A binder for this site on a CoA-binding domain-containing protein faces mixed chemistry. The helices and loops present small, greasy side chains and bare backbone right beside glutamines, lysines and arginines, so the problem is to cover the nonpolar surface without stranding polar groups away from water.

The target sequence: MDLAEQALTDAKTIAVVGLSRNPGKASHGVAMQLQKAGFRIIPVNPDADELLGEKVYRSLTDIPEPVDLVDVFRPAEFTPEIARQAVAIGAKTLWLQQDIVSAEAREIAESAGLTYIEDRCTAVVRTLARITKP

The starting binder, a nanobody: QLQLVESGGGLVQPGGSLRLSCEASGFTFKNDFMAWYRQAPGKQRELVAFIYGKDYTVYADSVKGRFTISRDNAKNTVYLQMNSLRPEDTAIYYCAKIEFGAALGDLIYWGKGTPVTVSS

The two are predicted to dock like this:
Amino acid sequence: MDLAEQALTDAKTIAVVGLSRNPGKASHGVAMQLQKAGFRIIPVNPDADELLGEKVYRSLTDIPEPVDLVDVFRPAEFTPEIARQAVAIGAKTLWLQQDIVSAEAREIAESAGLTYIEDRCTAVVRTLARITKP
Amino acid sequence: QLQLVESGGGLVQPGGSLRLSCEASGFTFKNDFMAWYRQAPGKQRELVAFIYGKDYTVYADSVKGRFTISRDNAKNTVYLQMNSLRPEDTAIYYCAKIEFGAALGDLIYWGKGTPVTVSS
């Protein structure tokens, strides 16, 4: 089982950083697909109050419950700070979506013992591995 | 009735190009997950390309840089432009609409398939 499949198999709660209110955007479609597959989705977005029926938080550090996996839809230049926050909240996995790569975010996450994945789509990995949550 | 009809397959030499089309009827494209899969003889059906909305696309590693998925919602059509074709691309290519579900698993609506042969 590859590392990305294992991370999704193990996760129940996913914080989606950069979840858009626009249903035409990938972050919205991907988050919705994961939610329909049974994951608990916690949106992180600077403006919206509610997305996909869930309360929206302004940052990872505002989330009042454990997060297993941090799923990032932000440009690479923002990812080192997101990595520091993922470490601070005790997430197990930091996952940068397709076309997002960051050597600095990798170093931060891996140095703290997080599983790190970049440049892959969570929805595609979930679909191909047929992962669902009860 | 929901139907997906592929066209554009055929015989082509290595290095050549083909453009596949998938015309949908029985529903109108919205924010749907559409895909191309392929199945070579004796192998399992595998994902080739994935599209959500207008321009969010994901490709299998084996086709990155050579294949392009696109869609035209006005024509209810999904395309697969295949360039720099190789013998290992030989397969039946299927258009798919993917509906995600937790309790029953995903439901995939398949087209009939269009054969592609890459051979000298």

Numbering runs sequentially along each chain and follows no antibody scheme. Every structure and every effect on binding here comes from computation, not experiment. A script chooses the mutations and applies them to the running best.

## Mutant 1: positions 31, 54 and 58

The binder's mutations are Asn31 to Tyr, Lys54 to Asp and Val58 to Thr. Asn31 rests on target Pro23, Lys54 has no lasting partner, and Val58 meets target Gln98, Cys121 and Val124. The predicted hold is neither tighter nor looser, so the starting design stays.

Tyr31 also reaches target Gly24, and Thr58 hydrogen bonds to Gln98 but leaves Cys121. Binder Phe100 loses target Thr127, so gains and losses may cancel.

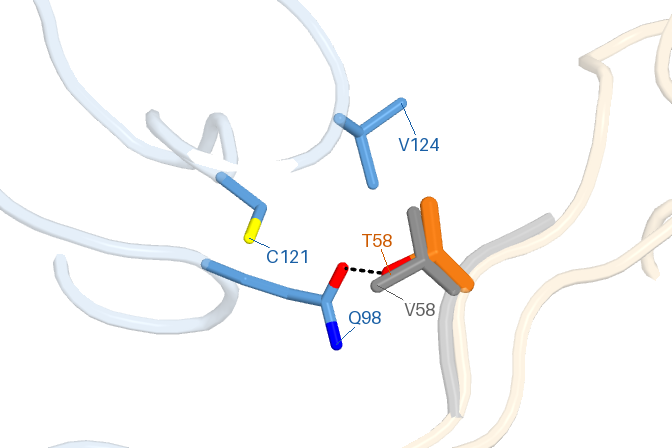
Val58 to Thr beside target Gln98, Cys121 and Val124, with the old side chain gray, the new one orange and the target blue. Only one of the repeated predictions is pictured each time, with dashes for its possible hydrogen bonds; the text goes by what most predictions agree on, which may be fewer bonds.

## Mutant 2: positions 31 and 56

Asn31 to Phe alters the contact with target Pro23, while Tyr56 to Asn removes a ring lying against target Ala26 and Cys121. The computed verdict is strongly detrimental. No reliable binding geometry emerges, perhaps because a short amide covers that nonpolar patch poorly.

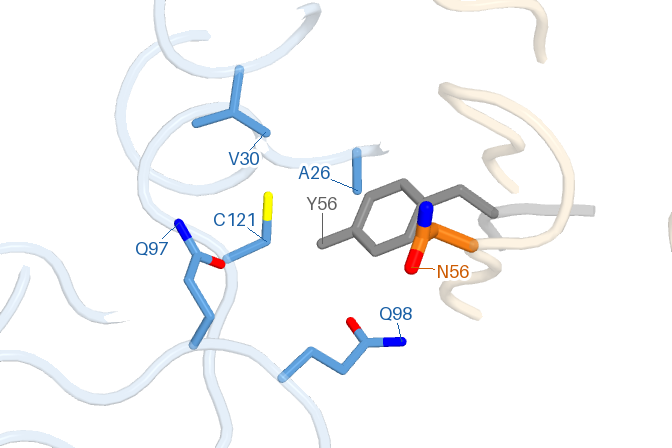
Tyr56 to Asn near target Ala26 and Cys121.

## Mutant 3: positions 52, 101 and 102

This mutant combines Tyr52 to Ile, Gly101 to Arg and Ala102 to Val. Tyr52 hydrogen bonds to the backbone of target Pro23 and covers Gly29. Gly101 grazes target Lys36 and Thr132, while Ala102 pairs backbones with Lys36 and touches Ala37.

The variant is expected to be far less able to bind. The model cannot place it reliably, leaving the lost tyrosine and a bulkier CDR3 loop both under suspicion.

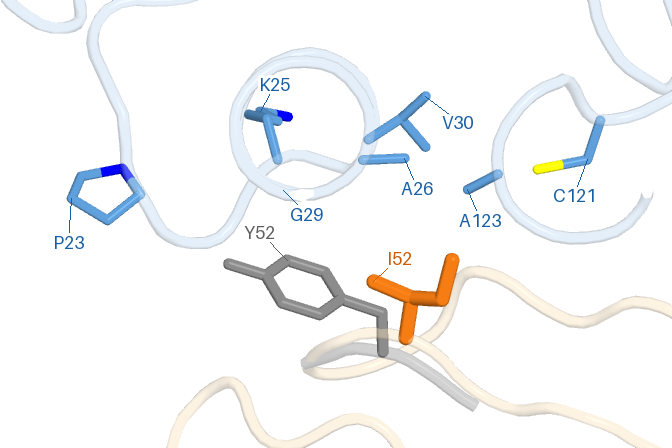
Tyr52 to Ile near target Pro23 and Gly29.

## Mutant 4: positions 31, 33 and 58

Asn31 to Gly, Phe33 to Tyr and Val58 to Leu change the residues on target Pro23, on Gly29 and Gln33, and around Val124, respectively. Predicted engagement fades sharply. With no dependable complex to inspect, the cause stays open.

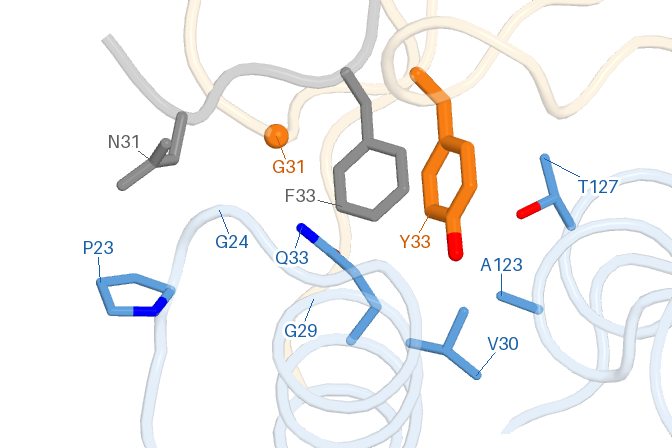
Phe33 to Tyr and Asn31 to Gly near target Pro23, Gly29 and Gln33.

## Mutant 5: positions 33, 102 and 103

Modeled here are Phe33 to Tyr, Ala102 to Gly and Ala103 to Val. Phe33 covers target Gly29 and Gln33, Ala102 holds target Lys36 and Ala37, and Ala103 is free. The combination appears to greatly impair predicted binding.

Tyr33 hydrogen bonds to the target backbone at Gly29 and Val30, but Gly102 merely brushes Lys36. Glycine's flexibility may loosen the loop, and the new hydroxyl may not repay the cost of leaving water.

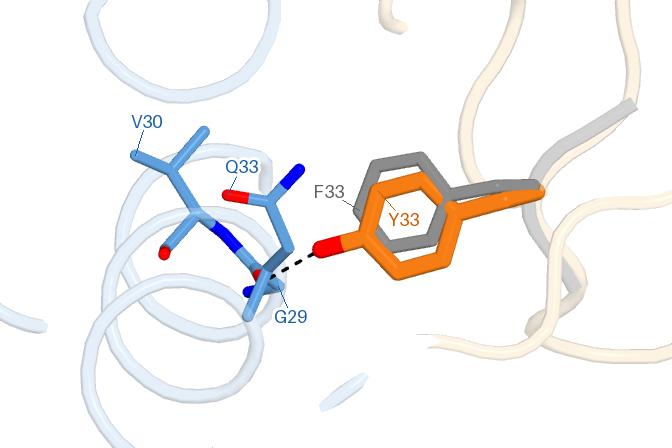
Phe33 to Tyr beside target Gly29, Val30 and Gln33.

## Mutant 6: positions 52, 100 and 102

Tyr52 to Phe removes the hydroxyl bonded to target Pro23, Phe100 to Ile replaces a ring on target Gln33 and Thr127, and Ala102 to Val changes the partner of target Lys36. The modeled hold is looser.

Phe52 still covers Gly29, and Ile100 touches target Gln33, Lys36, Ala37 and Arg126. The hydrogen bonds from positions 52 and 102 are gone, however, which plausibly outweighs the new packing.

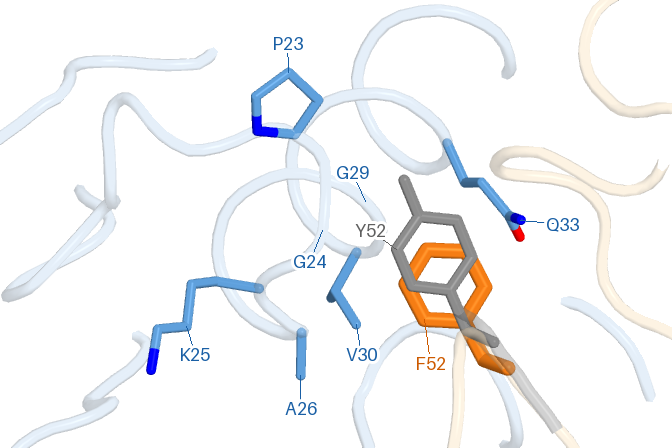
Tyr52 to Phe near target Pro23 and Gly29.

## Mutant 7: positions 58 and 106

Val58 to Leu lengthens a side chain against target Val124, and Asp106 to Tyr replaces the salt bridge partner of target Arg126. The computed verdict is severely detrimental, with no trustworthy bound arrangement. Losing the charge pair is one plausible cause, though Leu58 also features in mutant 4.

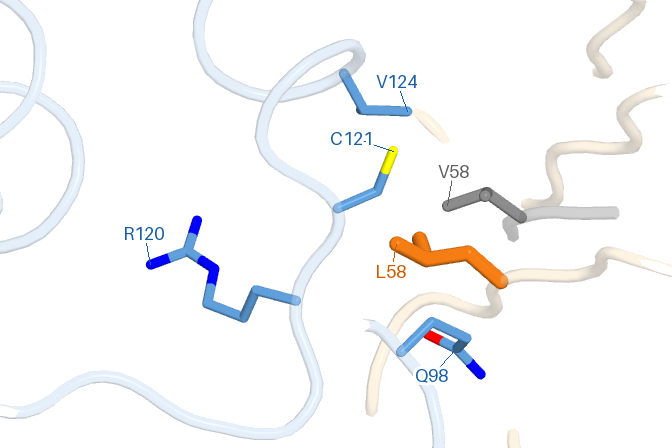
Val58 to Leu near target Gln98, Cys121 and Val124.

## Mutant 8: positions 52 and 100

Tyr52 to Met replaces the ring by target Pro23 and Gly29, and Phe100 to Trp enlarges the one by target Gln33 and Thr127. This is predicted to leave the nanobody much less able to bind. Its placement is uncertain, but methionine offers neither tyrosine's flat face nor its hydroxyl, which may matter.

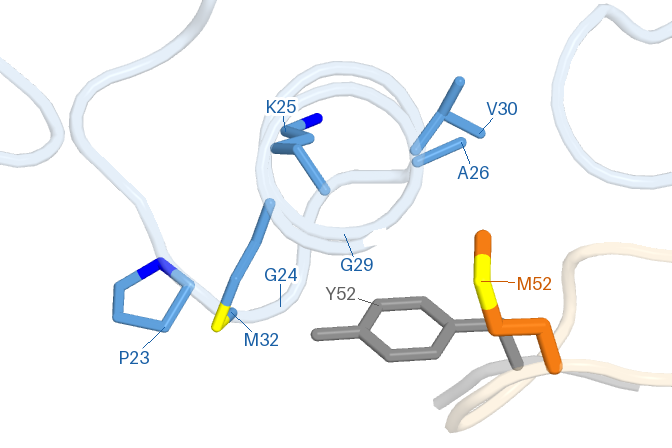
Tyr52 to Met near target Pro23 and Gly29.

## Mutant 9: positions 58 and 100

Val58 to Trp adds bulk by target Gln98, Cys121 and Val124, while Phe100 to Leu trims it by target Gln33 and Thr127. Modeled engagement remains about steady, and neither mutation is kept.

Trp58 lies on target Val124 and Leu128, and Leu100 on target Gln33 and Lys36. Both positions seem able to trade neighbors.

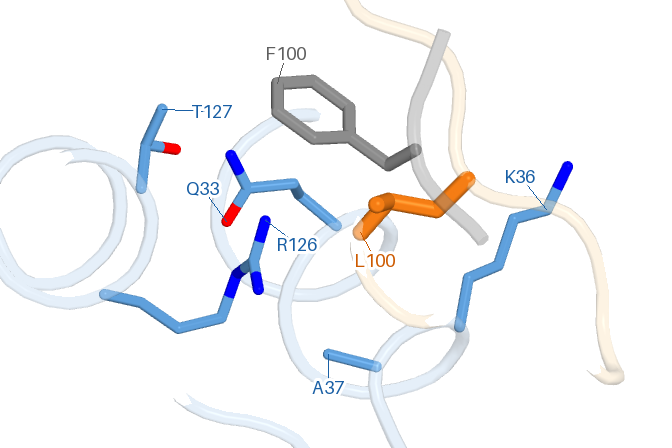
Phe100 to Leu near target Gln33, Lys36 and Thr127.

## Mutant 10: positions 31 and 103

This model pairs Asn31 to Ile, at target Pro23, with Ala103 to Ile, at a position without a stable contact. Predicted binding suffers. Ile31 only skims Pro23 and Ile103 finds no partner, so weaker packing on the proline may be responsible.

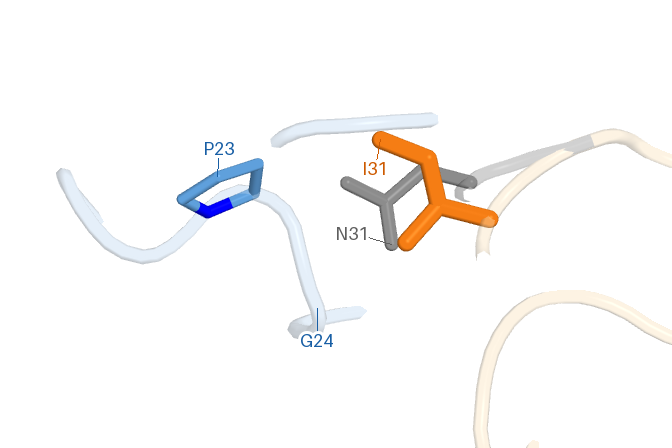
Asn31 to Ile beside target Pro23 and Gly24.

## Mutant 11: positions 56 and 106

Tyr56 to Asn and Asp106 to Ile replace the cover over target Ala26 and Cys121 and the charge facing target Arg126. The predicted hold is far looser. No convincing complex forms, possibly because nonpolar packing and a salt bridge go together.

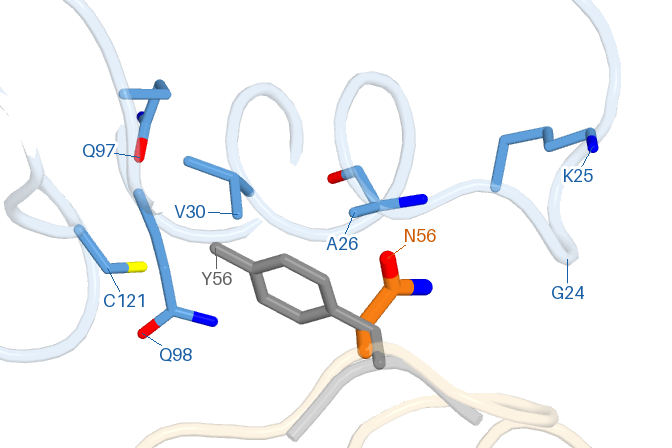
Tyr56 to Asn, laid onto the earlier design's pose, near target Ala26 and Cys121.

## Mutant 12: positions 52 and 58

Tyr52 to Lys changes the ring at target Pro23 and Gly29, and Val58 to Ile extends the side chain on target Val124. The computed verdict is heavily detrimental. The binding geometry is unresolved, but a flexible, charged lysine seems a poor substitute for a ring lying against backbone.

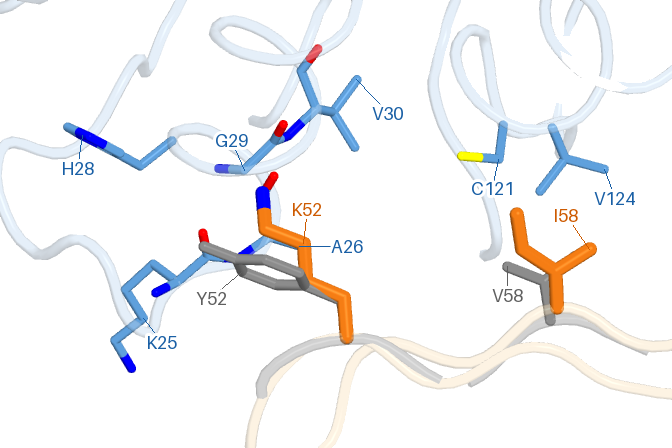
Tyr52 to Lys and Val58 to Ile, overlaid on the earlier pose, near target Gly29 and Val124.

## Mutant 13: positions 54 and 56

Lys54 to Glu reverses an unpartnered charge, and Tyr56 to Leu replaces the ring on target Ala26 and Cys121. The variant is expected to bind better and becomes the running best.

Glu54 forms a salt bridge with target Lys25 and a backbone hydrogen bond with Gly24, while Leu56 preserves the nonpolar contacts. Binder Asp55 now engages target Lys25 and Ala26, although binder Thr57 and Phe100 release target Gln98 and Thr127. A better fit to this target loop probably helps, but neither mutation is tested alone.

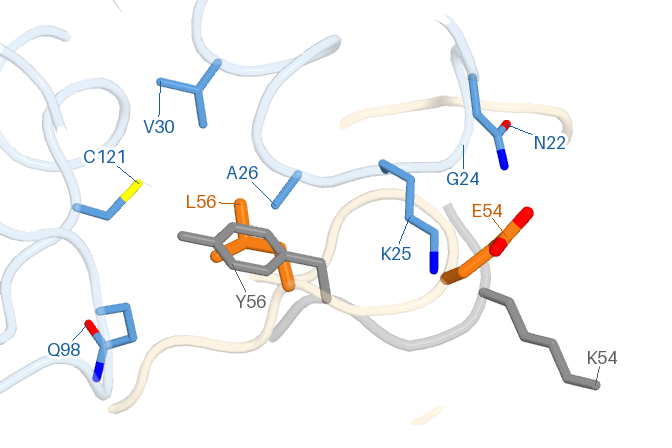
Tyr56 to Leu and Lys54 to Glu near target Gly24, Lys25, Ala26 and Cys121.

## Mutant 14: positions 31 and 101

Asn31 to Leu changes the contact with target Pro23, and Gly101 to Arg replaces a residue grazing target Lys36 and Ala37. Predicted engagement fades. Contacts at both positions are unchanged and do not explain it, though arginine near Lys36 could bring repulsion.

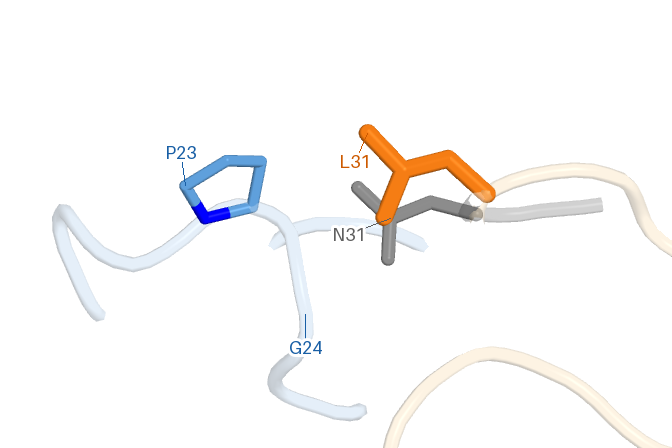
Asn31 to Leu beside target Pro23 and Gly24.

## Mutant 15: positions 101 and 106

Here Gly101 to Arg, by target Lys36 and Ala37, accompanies Asp106 to Pro, opposite target Arg126. The pair appears to impair modeled binding. Pro106 touches target Thr127 and Arg101 only skims Lys36, probably poor compensation for the lost salt bridge.

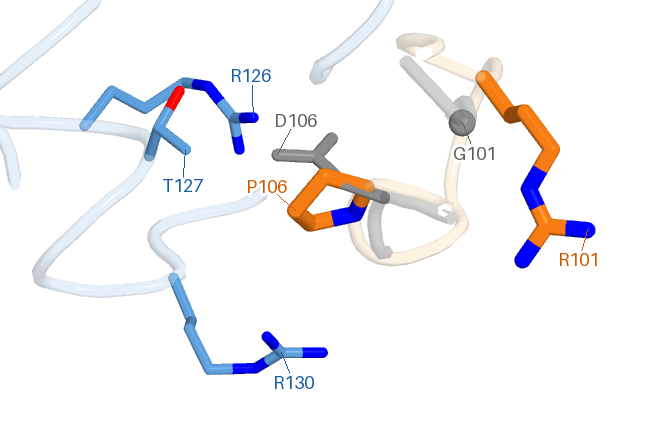
Asp106 to Pro and Gly101 to Arg with target Arg126, Thr127 and Arg130.

## Mutant 16: positions 33 and 108

The changes are Phe33 to Trp and Ile108 to Tyr. In the running best, Phe33 rests on target Gly29 and Ile108 has no steady partner. The predicted hold is tighter, and both mutations carry forward.

Trp33 spans target Gly29, Val30, Gln33 and Ala123, whereas Tyr108 hardly reaches target Thr127. Among other shifts, binder Phe50 gains target Leu128, Thr57 regains target Gln98, and Leu56 loses target Cys121. The broad indole bridging two target segments is the likeliest explanation, though Tyr108 may contribute.

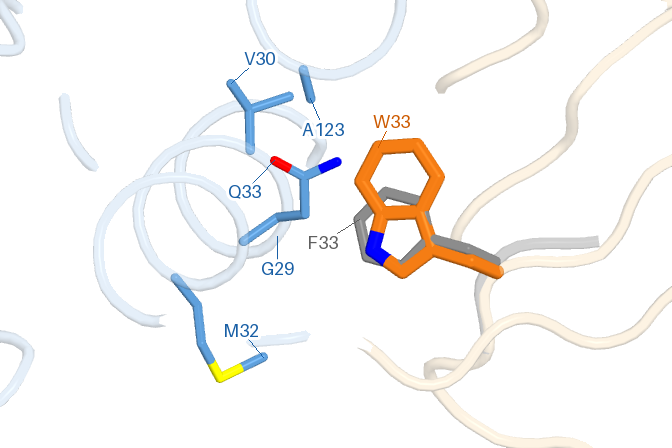
Phe33 to Trp among target Gly29, Val30, Gln33 and Ala123.

## Mutant 17: positions 31, 58 and 103

Next come Asn31 to Tyr, Val58 to Thr and Ala103 to Val. Asn31 touches target Pro23, Val58 touches target Gln98 and Val124, and Ala103 is unengaged. The computed verdict is beneficial, making this the running best.

Tyr31 covers target Pro23 and Gly24, Thr58 hydrogen bonds to Gln98 while retaining Val124, and Val103 brushes target Pro134. The backbone of binder Ala102 also gains a hydrogen bond to target Thr132. Tyr31 and Thr58 bring no net gain in mutant 1, so the benefit may depend on Val103 or the changed surroundings.

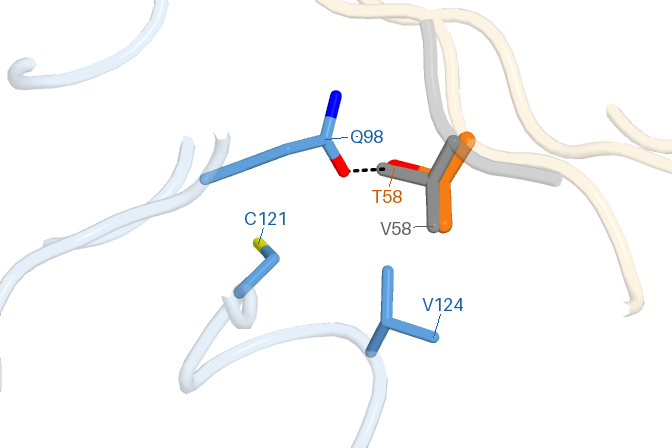
Val58 to Thr beside target Gln98, Cys121 and Val124.

## Mutant 18: positions 52 and 101

Tyr52 to Asn shortens the partner of target Pro23 and Gly29, and Gly101 to Ser adds a side chain near target Lys36, Ala37 and Thr132. The variant is predicted to be far less able to bind and has no reliable placement. Asparagine can donate a hydrogen bond but probably lacks tyrosine's reach.

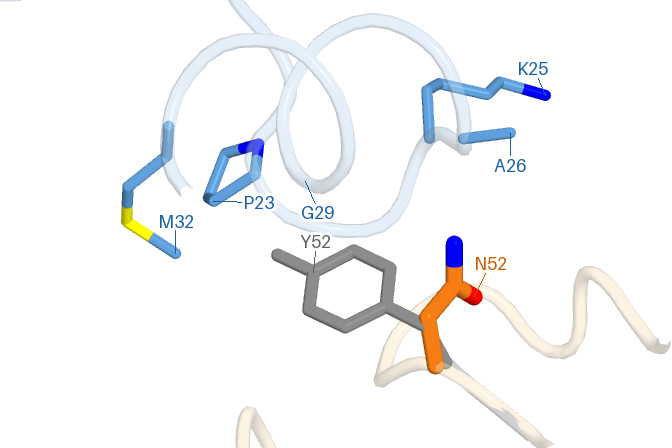
Tyr52 to Asn, overlaid on the earlier pose, near target Pro23 and Gly29.

## What this target wants

The overall best is mutant 17, predicted to bind far better than the start. It carries Asn31 to Tyr, Phe33 to Trp, Lys54 to Glu, Tyr56 to Leu, Val58 to Thr, Ala103 to Val and Ile108 to Tyr.

Its sequence: QLQLVESGGGLVQPGGSLRLSCEASGFTFKYDWMAWYRQAPGKQRELVAFIYGEDLTTYADSVKGRFTISRDNAKNTVYLQMNSLRPEDTAIYYCAKIEFGAVLGDLYYWGKGTPVTVSS

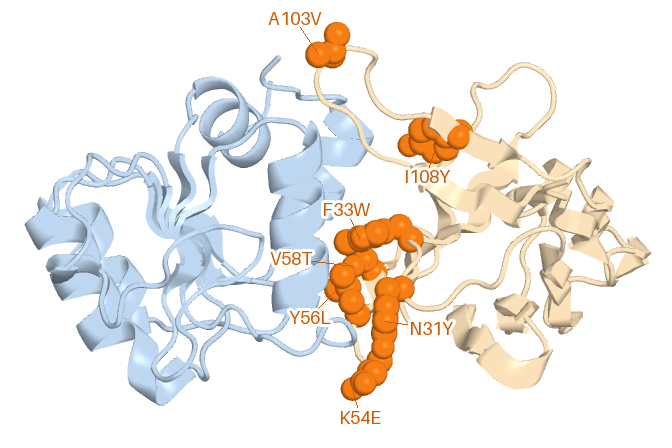
The final complex, with the target pale blue, the binder pale orange and side chains that differ from the start as orange spheres.

The predictions favor binder aromatics over the target's proline and glycines: Tyr31 on Pro23 and Gly24, Trp33 across Gly29 and its neighbors, and Tyr52 bonded to the Pro23 backbone. They also favor nonpolar cover, with binder Leu56 on target Ala26 and Cys121, and binder Leu47 and Phe50 around target Leu128.

The favored polar contacts place binder Glu54 and Asp55 along target Gly24 to Ala26, although the Lys25 salt bridge does not persist in the final model. Binder Thr57 and Thr58 bond to target Gln98, a small Ala102 pairs backbones with target Lys36, and an acidic Asp106 meets target Arg126.

Because mutations always arrive in groups, the warnings are patterns rather than isolated effects. Predicted binding falls in every mutant that replaces binder Tyr52, Gly101, Ala102 or Asp106, and in every one that installs Tyr33, Asn56 or Leu58, so those are the changes to avoid.